# Antibody Fv variants against a DUF3253 domain-containing protein

The target is a bacterial DUF3253 domain-containing protein: MKPSRRQIERTLLALAAERGSDKTFCPSEAARRLAPHAWRECMPQIRGAAIRLVAAGKLRCAQRGREVDPTDARGPLRFSIPLP

The starting Fv, numbered sequentially along each chain: VH: EVQLVESGGGLVQPGGSLRLSCAASGFTFSRHTIHWVRQAPGKGLEWVGLILPIVRLKIYDPKFQDRATISADNSKNTAYLQMNSLRAEDTAVYYCARSENYRIAYWGQGTLVTVSS VL: DIQMTQSPSSLSASVGDRVTITCRASRDIDNYLNWYQQKPGKAPKVLIYYASDLHEGVPSRFSGSGSGTDYTLTISSLQPEDFATYYCLQYFSDVRTFGQGTKVEIK

Co-folded model of the target and the binder:
């Protein structure tokens, strides 16, 4: 069972909206909402959607407190609303 | 000091429209989620919808989606709620509120809309 | 859409009583639940967020617990200023849903 691209993007943006300014969230939080019993299997799709939203200027990506290009990073990523 | 001030309430006829304003100050308006929540006299709280202006995210409770529009004007630090086809059950105090880290923490004083026949 | 059912709808209690209010969600909401207090003529105030985290400045007599579909707000020793209506709010889904409220009245 795969969530649609639109569902994933809505969930990621909703999480950014919930977390608020100057806070980050982990993409696994979106996966757990969309597919609670199979969330690890959805992680590649979730990460891909988050990367596209960063490229579109709708999310910001960080790793260990530093802004990163999510296409080059490996390991845990954090996302937030973009800078103004 | 975070402040939210609703305006635009008053008496409207059934079938009419409301257009409410939420003037915000004390924070970077476009980077924060603004909610609209209403409360009919003597009744509970009812969530209408939200806007996060910087990414143009809008989410509505489905019961309002066909007749409600939430919008924002970043140059005026103001959010808006427009509702059409008003009925008596839309009589309520309407609040705007701002989220912070999982919680709707900052609320305006509310503005009363009365729909009377 | 996620339905939230609060119980009881109202209760009468005395100062010093332990008060328990529950919310049940129609599906697992993974602790995405807040508790609000509202007094007549005032906007709501958040007490608890993420099921059990105490909002800044809220007295420690307020606590939240629960998981999955069932959540509880507890007031360990009711004070005169705690007579109010209490609401839960789920935010697991994009659409937020308040419970119908629980009115706590003086006995």
């Amino acid at each position: 069972m795969k969530p649609s691209r639109r569902q994933i993007e809505r969930t990621l943006l909703a999480l950014a909206a919930e977390r608020g300014s100057d806070k980050t969230f982990c993409p696994s939080e979106a996966a757990r909402r969309l597919a609670p019993h199979a969330w690890r299997e959805c992680m590649p799709q979730i990460r891909g959607a988050a990367i596209r939203l960063v490229a579109a200027g709708k999310l910001r990506c960080a790793q260990r407190g530093r802004e990163v290009d999510p296409t080059d990073a490996r390991g845990p990523l954090r996302f937030s609303i973009p800078l103004p | 000091e975070v402040q939210l001030v609703e305006s635009g309430g008053g008496l409207v006829q059934p079938g009419g429209s409301l257009r409410l304003s939420c003037a915000a100050s004390g924070f970077t308006f476009s980077r924060h989620t603004i909610h609209w929540v209403r409360q009919a006299p003597g009744k509970g709280l009812e969530w209408v919808g939200l806007i996060l202006p910087i990414v143009r995210l809008k989410i509505y409770d489905p019961k309002f989606q066909d007749r409600a529009t939430i919008s924002a004007d970043n140059s005026k630090n103001t959010a808006y709620l427009q509702m059409n086809s008003l009925r008596a059950e839309d009589t309520a105090v309407y609040y705007c509120a701002r989220s912070e880290n999982y919680r709707i923490a900052y609320w305006g004083q509310g503005t009363l809309v009365t729909v009377s026949s | 859409d996620i339905q939230m059912t609060q119980s009881p709808s109202s209760l009468s209690a005395s100062v010093g009583d332990r008060v328990t209010i529950t919310c049940r969600a129609s599906r697992d909401i993974d602790n995405y639940l807040n508790w609000y207090q509202q007094k007549p003529g005032k906007a709501p105030k958040v007490l608890i967020y993420y099921a059990s985290d105490l909002h800044e400045g809220v007295p420690s007599r307020f606590s939240g617990s629960g998981s999955g579909t069932d959540y509880t707000l507890t007031i360990s020793s009711l004070q005169p200023e705690d007579f109010a209506t209490y609401y839960c709010l789920q935010y697991f889904s994009d659409v937020r849903t308040f419970g119908q409220g629980t009115k706590v009245e003086i006995k």

All structures and binding effects here are computed, and none has been measured.

## 1. VH T33A

VH T33A, in CDR-H1, is predicted to strengthen binding and becomes the baseline. The starting design cannot be placed reliably on the target, whereas this variant can, with A33 just grazing target A17. The smaller side chain may let the loop settle closer to that helix.

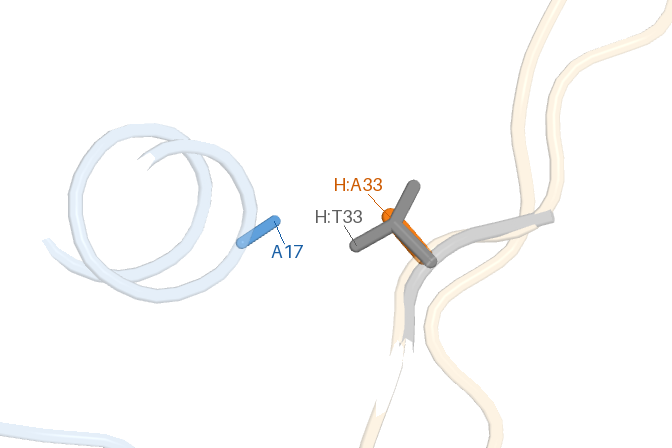
VH T33A near target A17, with the old side chain gray, the new one orange and target residues blue. The close-ups each come from a single predicted structure, whose polar contacts are dashed; the text goes by what most predictions agree on, which may be fewer bonds.

## 2. VH H32Y

VH H32Y, also in CDR-H1, comes out far behind in the prediction and is dropped. H32 hydrogen-bonds to target S21, in a loop. With tyrosine the binding mode becomes uncertain, perhaps because the longer ring does not fit there.

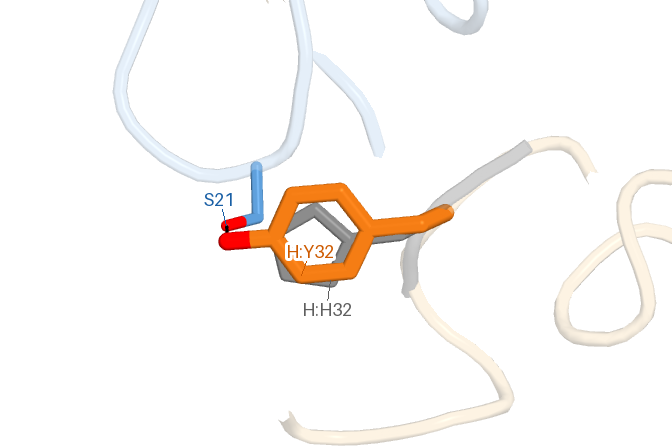
VH H32Y beside target S21.

## 3. VL R96T

For VL R96T, in CDR-L3, the predicted effect is strongly negative, so arginine stays. R96 lies against target E18 and forms a salt bridge with it. Threonine has neither the reach nor the charge for this, which probably explains why the variant finds no reliable placement.

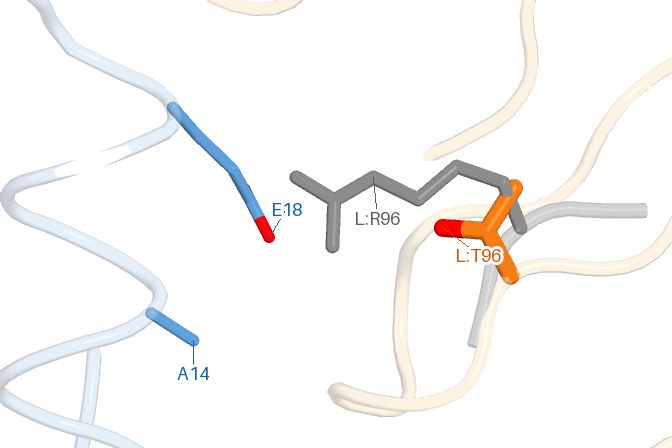
VL R96T with target A14 and E18.

## 4. VL Y32F

VL Y32F, in CDR-L1, is predicted to weaken binding greatly and is discarded. Y32 rests against target E29 and R33 and hydrogen-bonds to E29. Removing just the hydroxyl leaves the complex ill-defined, suggesting that this bond helps position VL.

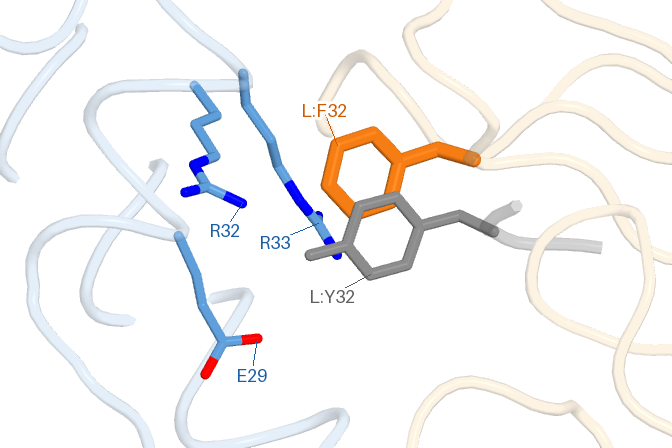
VL Y32F with target E29, R32 and R33.

## 5. VL F92S

VL F92S, in CDR-L3, leaves predicted binding about level and is not kept. F92 leans on target R33 and hydrogen-bonds to it through the backbone, while serine only brushes it. Those contacts appear dispensable.

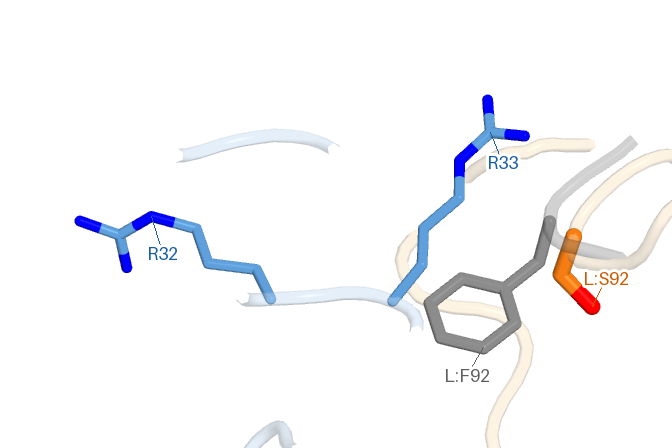
VL F92S near target R32 and R33.

## 6. VH S99K

The prediction puts VH S99K, in CDR-H3, far behind the baseline, and S99 remains. Serine makes only glancing contact with target A17, and lysine leaves no dependable model of the complex. A long, charged side chain may be too much for this space.

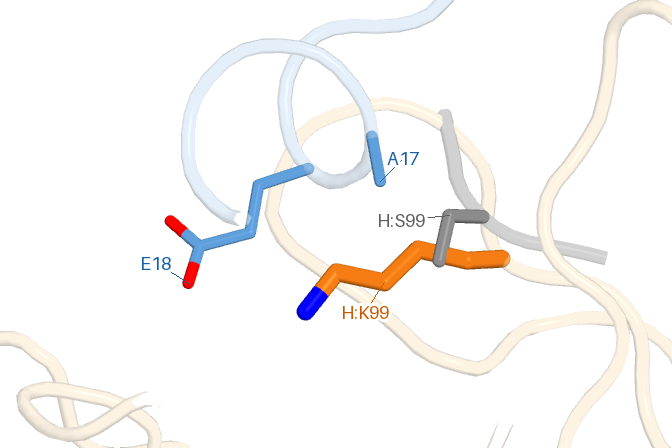
VH S99K near target A17 and E18.

## 7. VL D94Y

VL D94Y, in CDR-L3, makes little predicted difference, so the baseline stands. A salt bridge to target R10 gives way to ring contact with the same arginine, and VL F92 loses its backbone hydrogen bond to target R33. The new packing may roughly offset these losses.

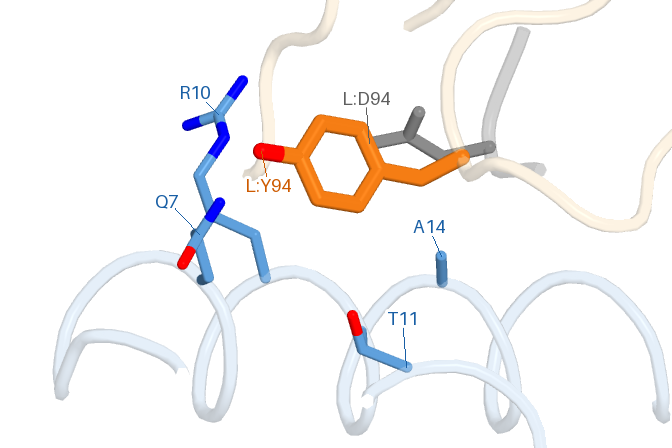
VL D94Y with target Q7, R10, T11 and A14.

## 8. VH L57F

VH L57F, in CDR-H2, is predicted to strengthen binding greatly and joins T33A in the baseline. Leucine contacts target L13, whereas phenylalanine spans R10, L13 and A14, and VH A33 now sits firmly against target A17. Broader nonpolar coverage of this helix likely outweighs two losses: VH V55 leaves target L13, and VL F92 gives up its backbone bond to target R33.

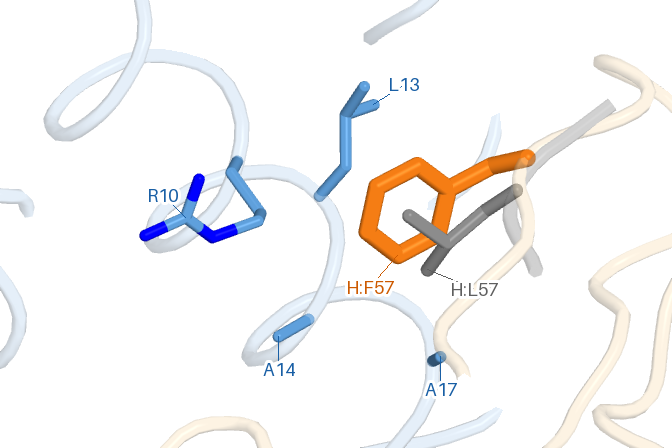
VH L57F with target R10, L13, A14 and A17.

## 9. VH N101D

The predicted effect of VH N101D, in CDR-H3, is neutral, and it is not adopted. The hydrogen bond to target R19 becomes a salt bridge, and backbone bonding extends from target E18 to R19 as well. Contact with target K23 disappears, however, and the changes seem to cancel.

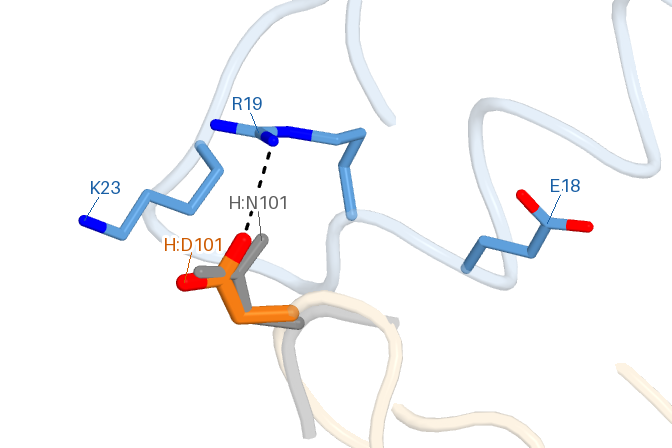
VH N101D with target E18, R19 and K23.

## 10. VH F57Y

VH F57Y comes out far behind in the prediction, so CDR-H2 keeps phenylalanine. Tyrosine still meets target L13 and A14 but loses R10, and VH N101 parts from target K23. The added hydroxyl may be costly to bury or may displace the ring.

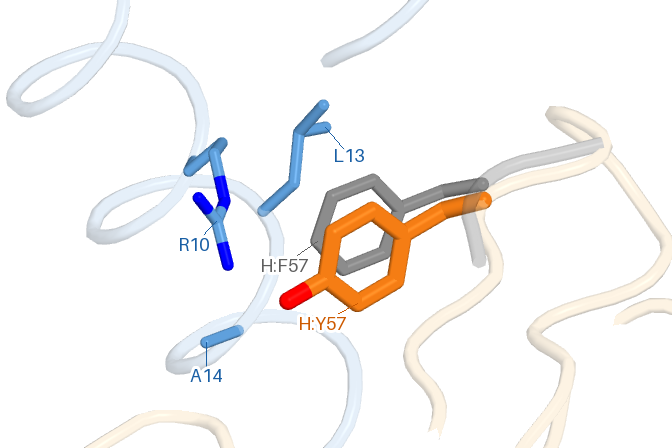
VH F57Y with target R10, L13 and A14.

## 11. VH Y102E

VH Y102E, in CDR-H3, is about even with the baseline in the prediction and is set aside. Y102 lies along target R19 and hydrogen-bonds to R19 and E29. Glutamate keeps the backbone bond to target E18 and forms a salt bridge with R19, but loses E29 and brings negative charge close to E18.

Elsewhere, VL Y91, F92 and D94 gain contacts, while VH N101 loses its hydrogen bonds and VL R96 its packing against target E18. Gains and losses apparently balance.

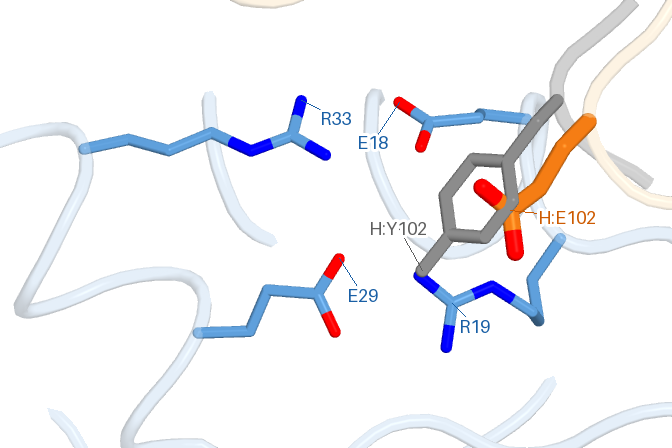
VH Y102E among target E18, R19, E29 and R33.

## 12. VH L52Y

A large weakening of binding is predicted for VH L52Y, in CDR-H2, which is dropped. L52 nestles against target A17 and I81, a nonpolar patch well suited to leucine. The tyrosine variant has no convincing placement, plausibly because its bulkier, more polar side chain crowds the patch.

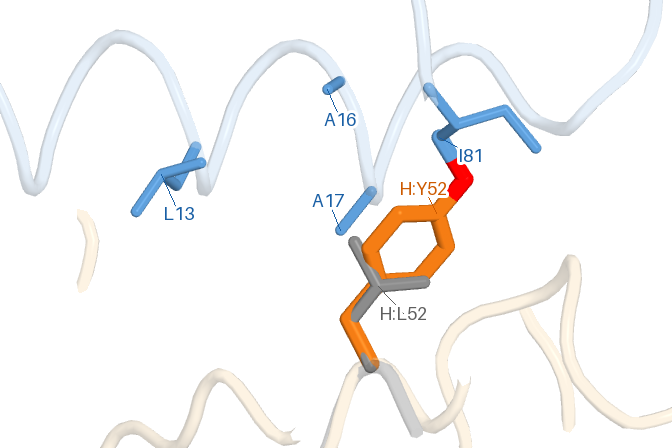
VH L52Y with target L13, A16, A17 and I81.

## 13. VL F92I

VL F92I leaves predicted binding essentially unchanged and is not carried forward. The ring's contact with target R33 dwindles to a light touch. As with serine, this suggests that the CDR-L3 side chain here contributes little.

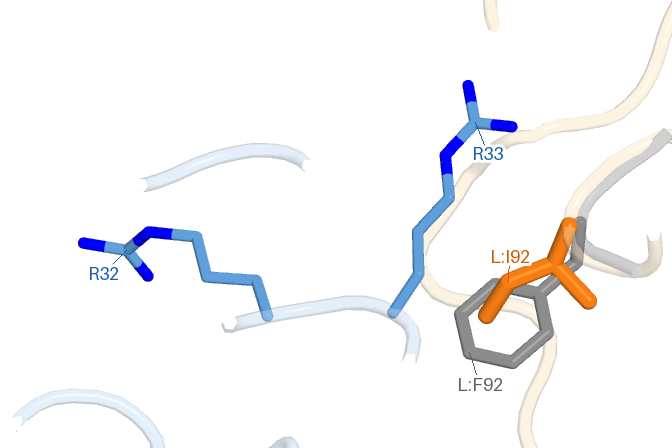
VL F92I near target R32 and R33.

## 14. VH F57S

For VH F57S, the predicted effect is sharply negative, and F57 stays. Serine cannot cover target R10, L13 and A14 as the ring does, and the binding mode becomes uncertain. Together with the leucine and tyrosine results, this points to a need for a large, wholly nonpolar side chain.

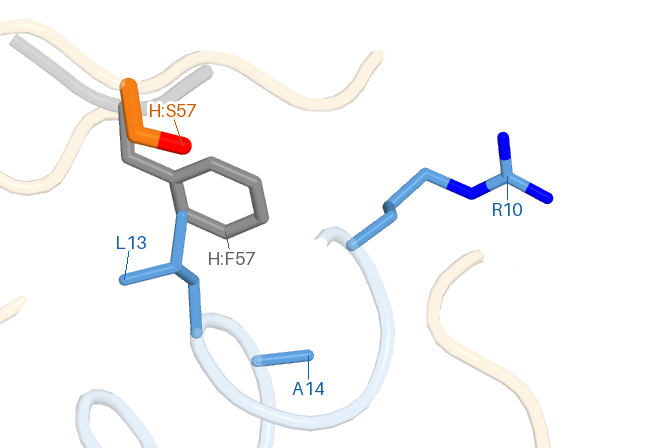
VH F57S, laid onto the baseline's pose, with target R10, L13 and A14.

## 15. VH K58I

VH K58I, in CDR-H2, neither strengthens nor weakens predicted binding appreciably, so lysine is retained. Neither side chain engages the target consistently. VH H32 loses its hydrogen bond to target S21 at no evident cost, hinting that the H32Y result reflects fit more than that bond.

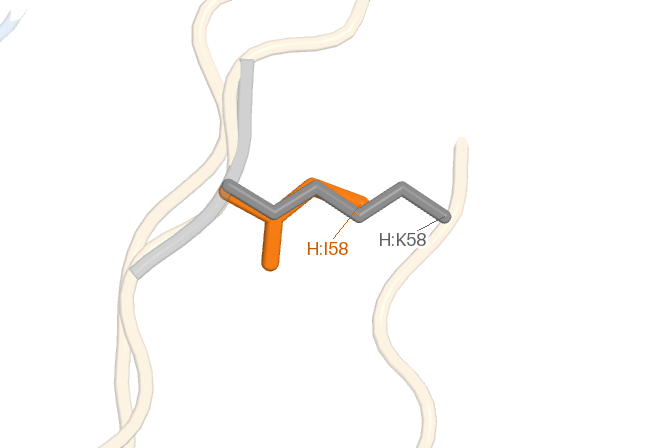
VH K58I, with no target residue close enough to be drawn.

## 16. VL R96L

VL R96L is predicted to weaken binding substantially and is discarded. Arginine's packing and salt bridge with target E18 vanish, and leucine makes no lasting contact in their place. Both neutral replacements fare poorly, which suggests that E18 needs a positively charged partner.

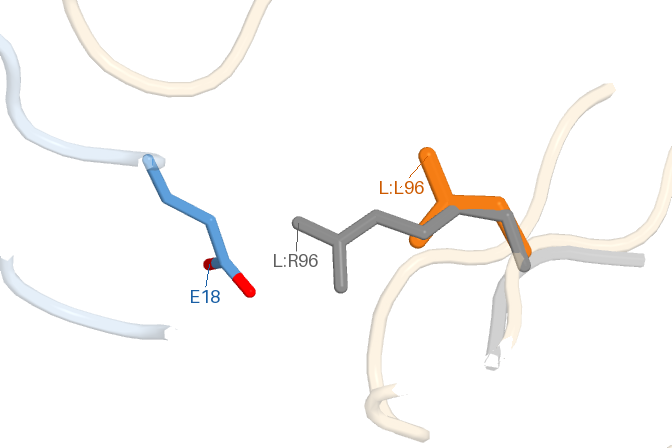
VL R96L near target E18.

## 17. VH Y102R

VH Y102R comes out ahead in the prediction and enters the baseline. Arginine keeps the backbone bond to target E18, lies along E18 and R19, and trades tyrosine's side-chain hydrogen bonds for salt bridges to E18 and E29. Pairing with both acids probably outweighs the like charge of R19, whereas glutamate here pairs only with R19.

VL Y91 now presses against target E18 as VL R96 stops doing so. VH H32 loses its bond to target S21, and VH N101 its backbone bond to E18.

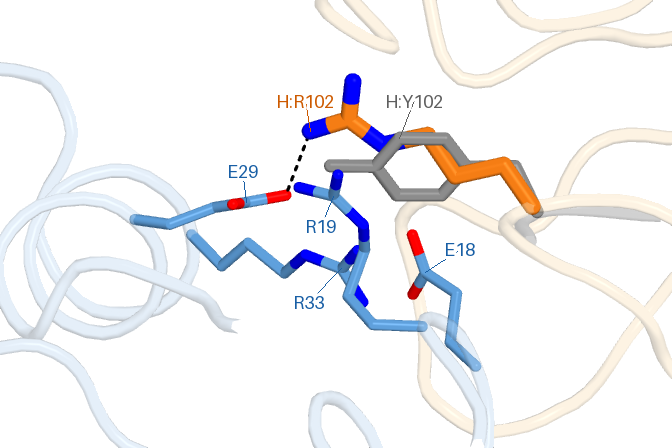
VH Y102R among target E18, R19, E29 and R33.

## 18. VH N101D

On the baseline containing R102, VH N101D again has no clear predicted effect and is left out. The hydrogen bond to target R19 becomes a salt bridge, and this time contact with target K23 survives. The contacts do not explain why this brings no gain.

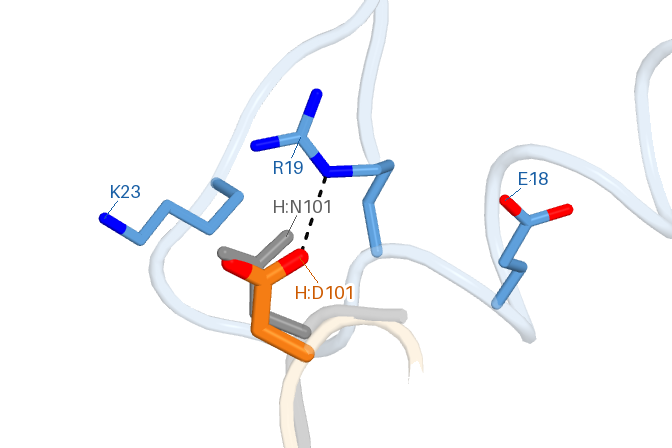
VH N101D with target E18, R19 and K23.

## The resulting design

The best design carries the mutations VH T33A/L57F/Y102R, has a confidently modelled interface and comes out far ahead of the start in the prediction: VH: EVQLVESGGGLVQPGGSLRLSCAASGFTFSRHAIHWVRQAPGKGLEWVGLILPIVRFKIYDPKFQDRATISADNSKNTAYLQMNSLRAEDTAVYYCARSENRRIAYWGQGTLVTVSS VL: DIQMTQSPSSLSASVGDRVTITCRASRDIDNYLNWYQQKPGKAPKVLIYYASDLHEGVPSRFSGSGSGTDYTLTISSLQPEDFATYYCLQYFSDVRTFGQGTKVEIK

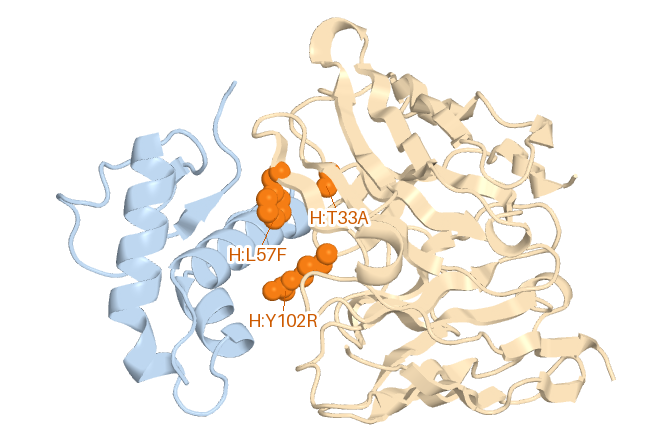
The whole final complex, with the target pale blue, the Fv pale orange and the mutated side chains as orange spheres.

## What this target wants from a binder

The predictions favor closely fitted nonpolar side chains over target R10, L13, A14, A17 and I81: phenylalanine at VH 57, leucine at VH 52 and alanine at VH 33. VH R31, I54 and V55 extend the modelled interface around target P82 and P84, though their importance is untested.

At target E18 and E29, the predictions favor arginine at VH 102 and a tyrosine, with its hydroxyl, at VL 32. VL R96 is also worth keeping, although it is tested only before Y102R and is not among the final design's main contacts.

The changes to avoid are tyrosine at VH 32, 52 or 57, serine at VH 57, lysine at VH 99, phenylalanine at VL 32, and threonine or leucine at VL 96. VL 92, VL 94, VH 58 and VH 101 tolerate the substitutions tried, and adding a salt bridge to target R19 brings no predicted gain.